The target is a BPL/LPL catalytic domain-containing protein from Verrucomicrobiales, possibly just one domain of it: MSEVATIKFWRDQVVRSGPENMAVDSWLLEREGEPVLRVYDWQGEWGSLGYFGAVAEARATMPKVSLVRRATGGGFVDHRHDQTYTLVLPRGCGLAGRKGDESYRVIHSALAEVLREAGAEVRLVQEDAPVESPACFEKPVAWDLVDGRGCKVAGAGQRRSRKGLLHQGSVMFEEGVDGDSVFGSLAGRLAKKVKRVRREPSGEELAALIDRFSSQSWGERR

The starting design was an 89-residue minibinder: MPEEVRKEMDIIKNALEVDESIKKTAKDINAFSEKVQKELAEQLDFAMPAVKRYAKKKHKDPKKQAELMAELTLEFMIDFVEEAKEDEQ

The site on the target combined an aromatic loop, carrying Tyr51 and Phe52, with an arginine-rich stretch from Gln158 to Arg162 and another basic pair, Arg221 and Arg222. The binder met it with helices 3 and 4. Nothing here was measured: the structures were computed, and every binding outcome was inferred from them. Each candidate was built on the best design so far and compared with it.

The first candidate carried K58E in helix 3, where the lysine had only grazed the target's Glu57. Predicted affinity was about the same, and the change was not kept. The glutamate put a like charge near Glu57, apparently at little net cost.

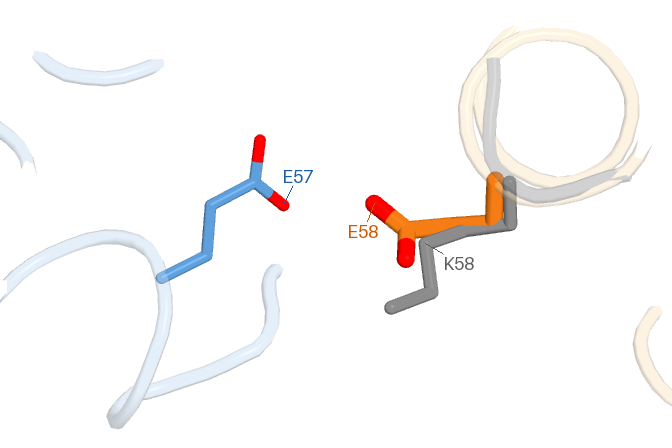
K58E beside the target's Glu57, with the old side chain in gray, the new one in orange and the target in blue. Each close-up shows one of several predicted models, with close polar atoms joined by dashes; the text goes by what most predictions agree on, which may be fewer bonds.

Next came E39K, Q43N, F46R and A47M, all in helix 3. The binder's Glu39 had formed a salt bridge with the target's Arg162, and Gln43 had rested on target residues Arg160 and Ser161. Phe46 had covered the target's Gln158, Arg159, Arg160 and Leu165, while Ala47 had just reached its Phe52. The set was predicted to weaken binding greatly and was dropped. The binder could no longer be placed reliably. Adding positive charges against a basic surface was a plausible cause, though no single change could be blamed.

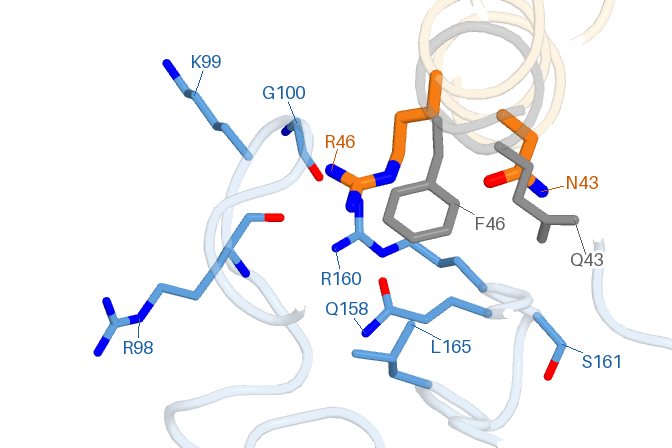
F46R and Q43N laid onto the earlier design's pose, near target residues including Gln158, Arg160, Ser161 and Leu165.

A84V replaced a helix 4 alanine in faint contact with the target's Arg162. It was computed to be favorable and was carried forward. Val84 packed against that arginine, as did the binder's Glu83, although its Glu75 lost a salt bridge to the target's Arg221. An arginine has a nonpolar stem below its charged tip, which valine probably covered better than alanine had.

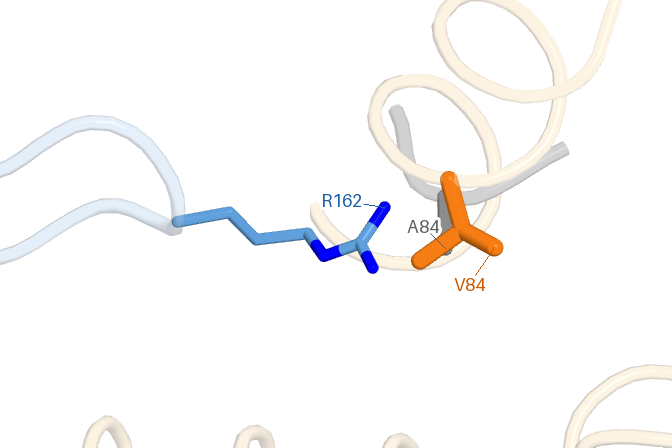
A84V with the target's Arg162.

V51F enlarged a helix 3 residue that sat against the target's Phe52. Predicted affinity was much lower, so valine stayed. The new ring still touched Phe52, but the binder's Ala50 came away from it, and its Tyr54 lost contact with the target's Gly53 and Ala54. This suggested that the extra bulk had displaced its neighbors.

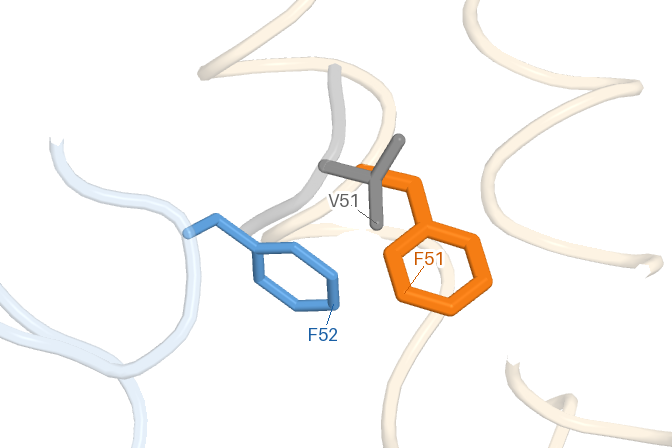
V51F with the target's Phe52.

E42V changed a helix 3 glutamate that had lightly brushed the target's Arg91. It was predicted to diminish binding and was set aside. The valine made only marginal contact with the target's Arg160, so the contacts explained little. A polar side chain may simply have suited these charged surroundings better.

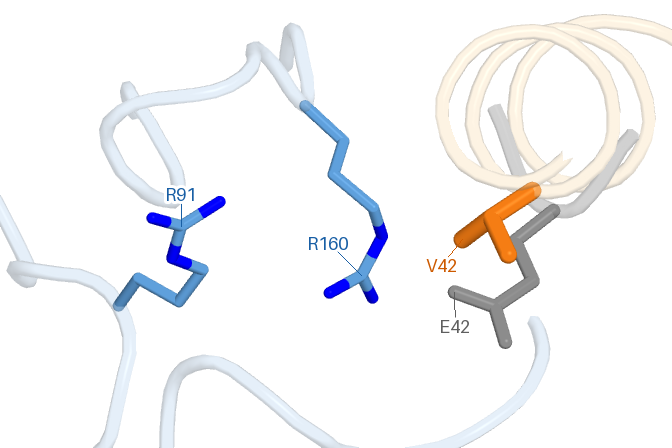
E42V with the target's Arg91 and Arg160.

Another candidate combined A47W in helix 3 with E75K, F76Y and D79F in helix 4. Ala47 had skimmed the target's Phe52, and Phe76 had leaned on its Arg159. Glu75 and Asp79 had formed salt bridges with the target's Arg222 and Arg221, respectively, and both had hydrogen bonded to its Tyr51, Glu75 through the backbone. The combination was computed to be highly unfavorable and was discarded. The binder took a different pose, with Trp47 on the target's Arg160, Lys75 on its Phe52, and Phe79 among its Tyr51, Phe52 and Arg159, while Tyr76 had no steady partner. Losing the acids may have helped unseat the original arrangement.

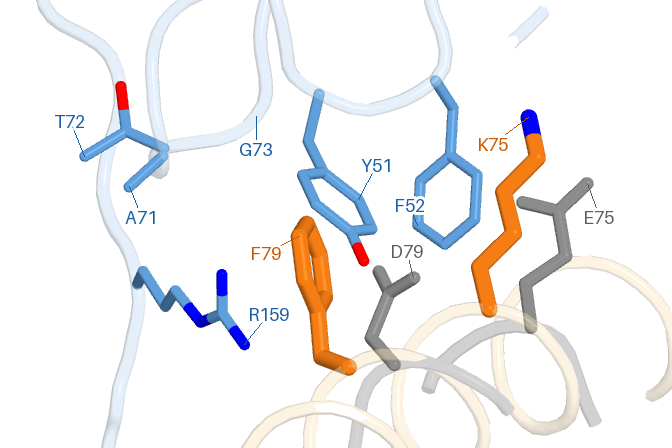
D79F and E75K, with the old binder laid onto the new pose, near target residues including Tyr51, Phe52 and Arg159.

D79F was then tried alone, replacing the aspartate that linked the target's Tyr51 and Arg221. It was predicted to weaken binding sharply, and Asp79 was retained. The phenylalanine lay against the target's Arg159 and Trp218, while the binder's Ala50 and Phe76 lost their packing on the target's Phe52 and Arg159, respectively. New salt bridges elsewhere did not compensate. The aspartate probably mattered because a small carboxylate can accept a hydrogen bond and pair with an arginine at once.

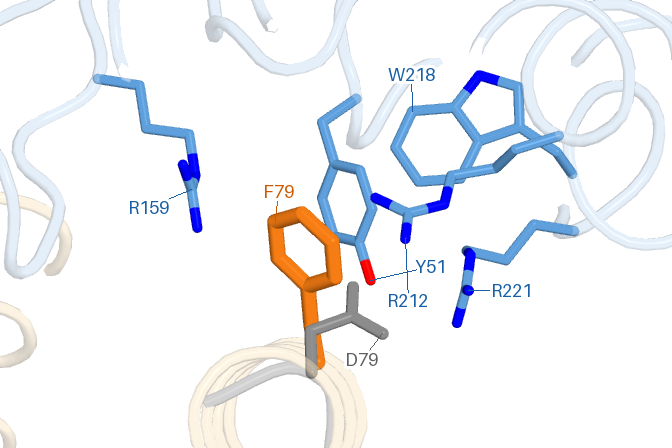
D79F with target residues including Tyr51, Arg159, Trp218 and Arg221.

Q43R altered the helix 3 glutamine lying across the target's Arg160 and Ser161. Predicted affinity was far lower, and the change was rejected. No dependable bound arrangement emerged. The likely trouble was a long, positive side chain close to the target's Arg160 and Arg162.

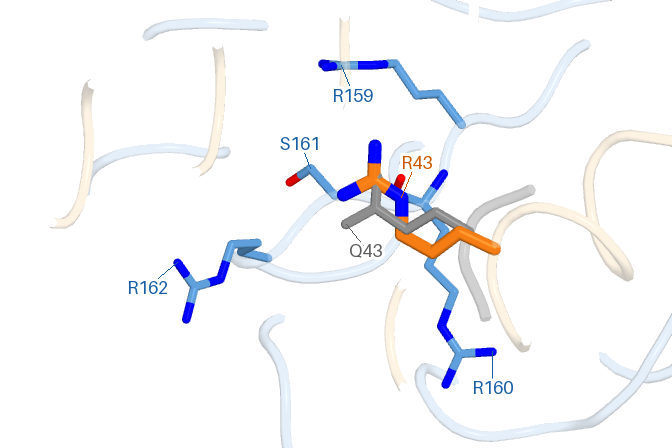
Q43R with the target's Arg159, Arg160, Ser161 and Arg162.

D87K reversed a charge in helix 4, where the aspartate had paired with the target's Arg162 while sitting near its like-charged Glu30. The reversal was computed to be unfavorable and was not adopted. Lys87 formed a salt bridge with Glu30, but the pairing with Arg162 vanished, and the binder's Glu83 stopped packing on that arginine. Arg162 appeared to be the more valuable partner.

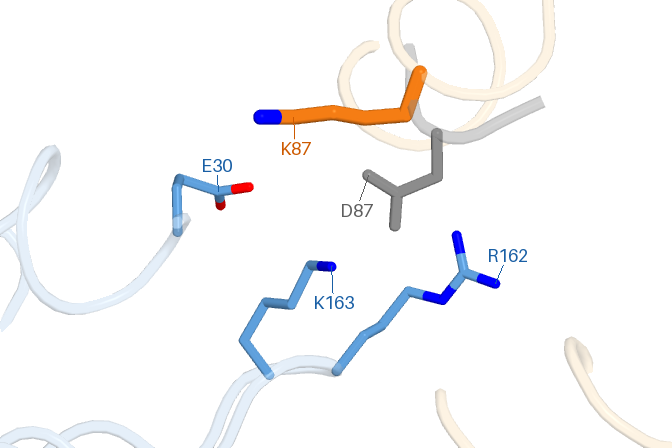
D87K with the target's Glu30, Arg162 and Lys163.

Y54E replaced a helix 3 tyrosine that had touched the target's Phe52 and Gly53 and hydrogen bonded to the backbone of its Ala54. It was predicted to boost binding greatly, and this became the best design so far. Glu54 still lay against Phe52, and the binder's Phe76 now reached that ring too. The contacts did not readily explain so large a gain, since a hydrogen bond was lost and the new acid sat near the target's Glu57. Perhaps removing the bulky tyrosine let both helices settle around Phe52.

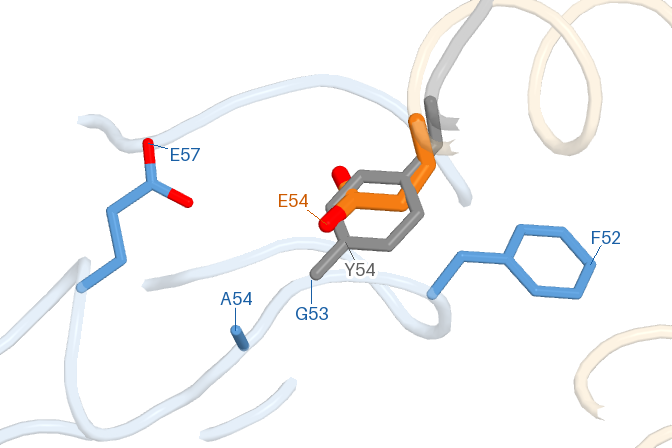
Y54E with the target's Phe52, Gly53, Ala54 and Glu57.

The following candidate brought together E17P, F46V, E54Q and K58E. Glu17, in a binder loop, had made no lasting target contact, and Phe46 had covered the target's Gln158 to Arg160 and Leu165. Glu54 had sat on the target's Phe52 near its Glu57, and Lys58 had grazed its Ala54 and Glu57. The group was predicted to strengthen binding, and all four changes were carried forward.

Pro17 also had no steady target contact, and Val46 kept the partners of the larger ring. Gln54 stayed on Phe52 without the charge conflict. Glu58, though near Glu57, formed a salt bridge with the target's Arg222 as the binder's Glu75 lost its own. The binder's Glu42 and Asp45 also gained hydrogen bonds to the target's Arg160 and Gly100, respectively. Any of these could have helped, but their effects could not be separated.

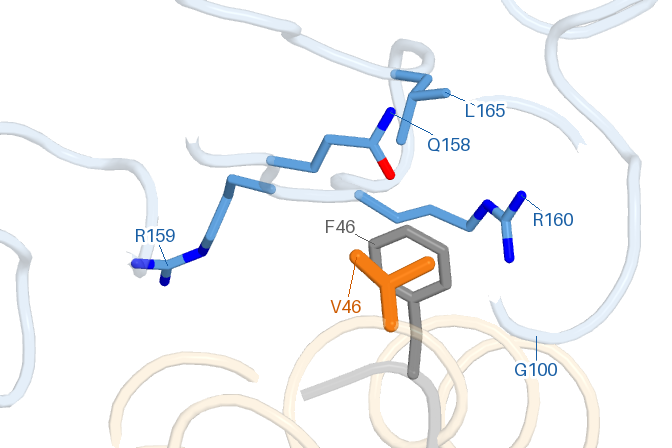
F46V with the target's Gly100, Gln158, Arg159, Arg160 and Leu165.

E39L, A50L, L68F and L72E spanned both contact helices. Glu39 had engaged the target's Arg91 and Arg162, Ala50 had touched its Phe52, Leu68 had only just reached its Arg222, and Leu72 had packed against both Phe52 and Arg222. The set was predicted to diminish binding severely and was dropped. With no trustworthy pose to inspect, the suspects were a charge pressed against Phe52 and the lost salt bridge to Arg162.

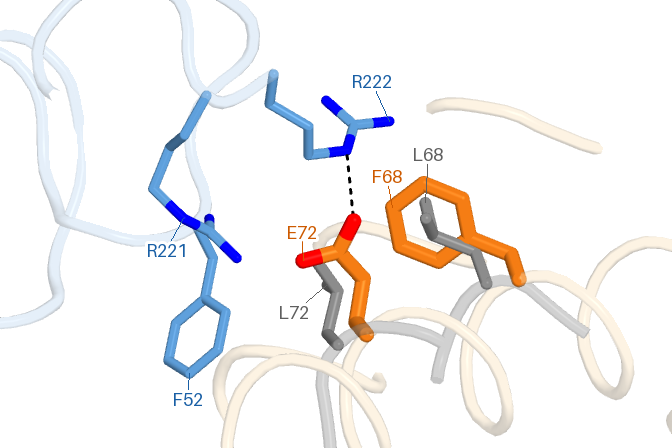
L72E and L68F with the target's Phe52, Arg221 and Arg222.

L72E appeared again with F76K, F80W and E83Y, all in helix 4. Leu72 and Phe76 had shared the target's Phe52, while Phe80 and Glu83 had rested on its Arg162, with Glu83 also hydrogen bonding to that residue's backbone. Predicted affinity was much lower, and none of the changes was kept. Placement of the binder was again uncertain. Charging two nonpolar residues around Phe52 could account for this, though the larger rings near Arg162 might also have contributed.

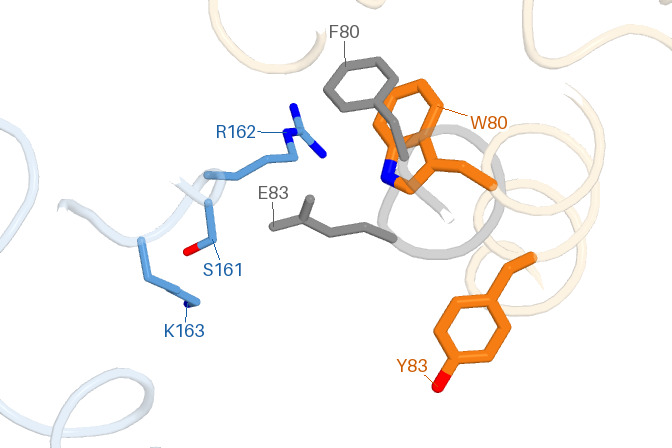
E83Y and F80W laid onto the earlier design's pose, with the target's Ser161, Arg162 and Lys163.

Q43I returned to the glutamine on the target's Arg160 and Ser161. It was computed to be roughly neutral, so glutamine remained. Isoleucine kept both contacts, although the binder's Glu83 lost its hydrogen bond to the target's Arg162. The amide itself therefore seemed dispensable.

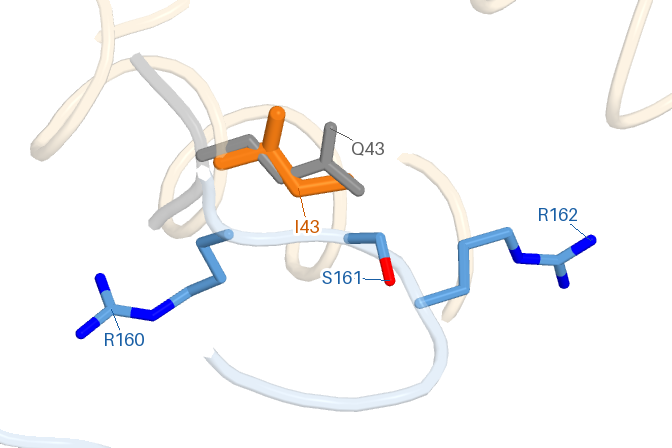
Q43I with the target's Arg160, Ser161 and Arg162.

A50I enlarged a helix 3 alanine next to the target's Phe52. Predicted affinity hardly moved, and alanine stayed. Isoleucine additionally reached the target's Gly73, while the binder's Val46 lost touch with the target's Arg159, so the gain and loss may have canceled.

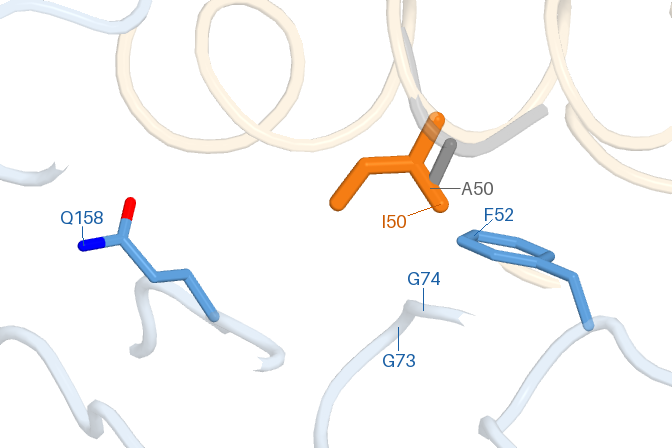
A50I with the target's Phe52, Gly73, Gly74 and Gln158.

E39D, V46I, Q54V and K57R came together in helix 3. Glu39 had contacted the target's Arg91 and Arg162, Val46 its strand surface around Arg159, and Gln54 its Phe52, while Lys57 had paired with its Glu57. Binding was predicted to be essentially unchanged, and the best design so far stood. Asp39 formed salt bridges with both Arg91 and Arg162, and the other new residues kept their predecessors' partners. Preserving the charges and roughly the sizes probably preserved the fit, though opposing effects could have been hidden.

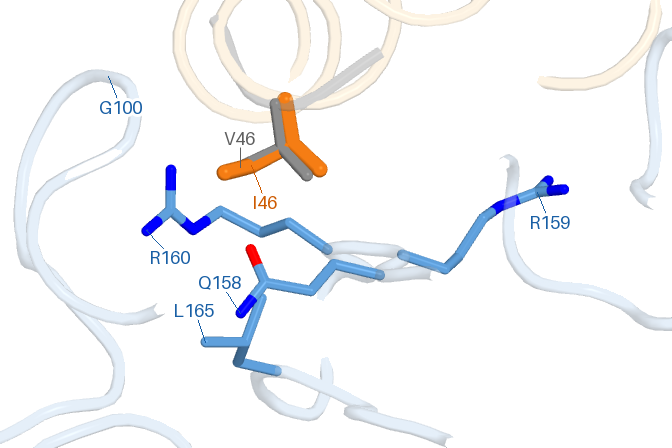
V46I with the target's Gly100, Gln158, Arg159, Arg160 and Leu165.

E42N replaced a glutamate that by now had a salt bridge to the target's Arg91 and a backbone hydrogen bond to its Arg160. The computed effect was negligible, and the change was not taken up. Asparagine kept the hydrogen bond and lost the salt bridge, suggesting that the charge added little here.

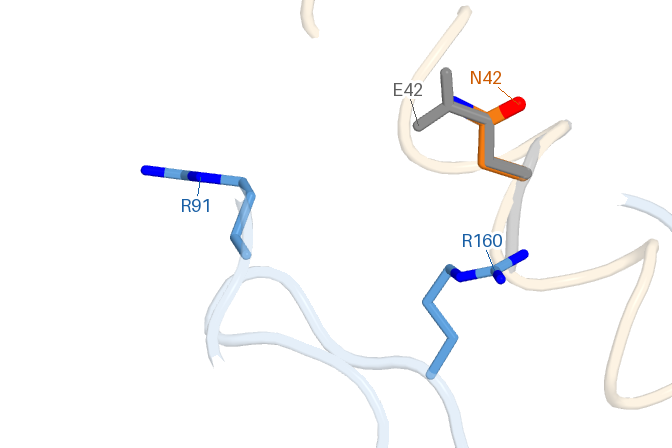
E42N with the target's Arg91 and Arg160.

Q43E put an acid in place of the glutamine against the target's Arg160 and Ser161. Predicted affinity was similar, so Gln43 stayed. Glu43 kept the packing and gained a hydrogen bond to the backbone of the target's Arg162 as the binder's Glu83 lost one, which looked like an even trade.

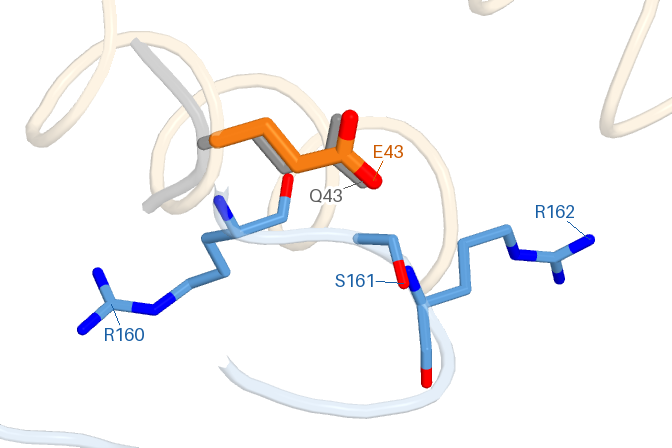
Q43E with the target's Arg160, Ser161 and Arg162.

The best design overall carried E17P, F46V, Y54Q, K58E and A84V, and its predicted affinity was much higher than that of the start, with a confidently modelled interface. Its sequence was: MPEEVRKEMDIIKNALPVDESIKKTAKDINAFSEKVQKELAEQLDVAMPAVKRQAKKEHKDPKKQAELMAELTLEFMIDFVEEVKEDEQ

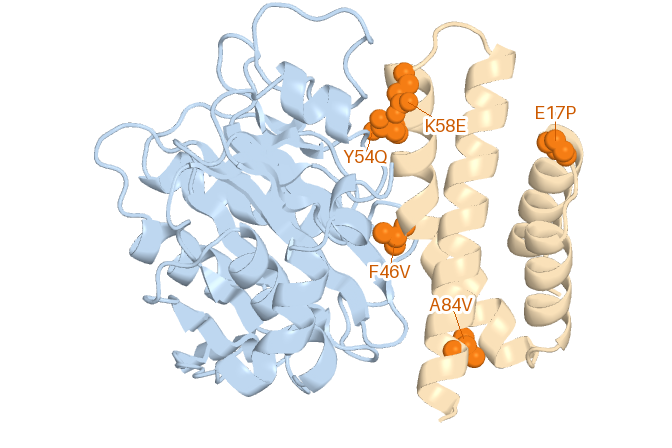
The whole final complex, with the target in pale blue, the binder in pale orange and the side chains that differ from the start as orange spheres.

Taken together, the predictions favored a close, mostly nonpolar fit around the target's Phe52, supplied by the binder's Ala47, Ala50, Val51, Leu72 and Phe76. Position 50 had room for isoleucine, but 51 did much better with valine than phenylalanine, and 54 with something smaller than tyrosine. Along the target's strands, binder position 46 accommodated several hydrophobic residues, 43 accepted glutamine, isoleucine or glutamate, and 42 preferred a polar residue to valine.

The predictions also favored a binder that answered the target's arginines: Asp79 for the target's Arg221 and Tyr51, and acids at 39 and 87 for its Arg162, with the binder's Phe80, Glu83 and Val84 packed alongside. They argued against arginine at 43, lysine at 87 and phenylalanine at 79. Less certainly, because those changes came only in groups, they also argued against positive charge at 39 or 46 and against charged residues at 72 or 76.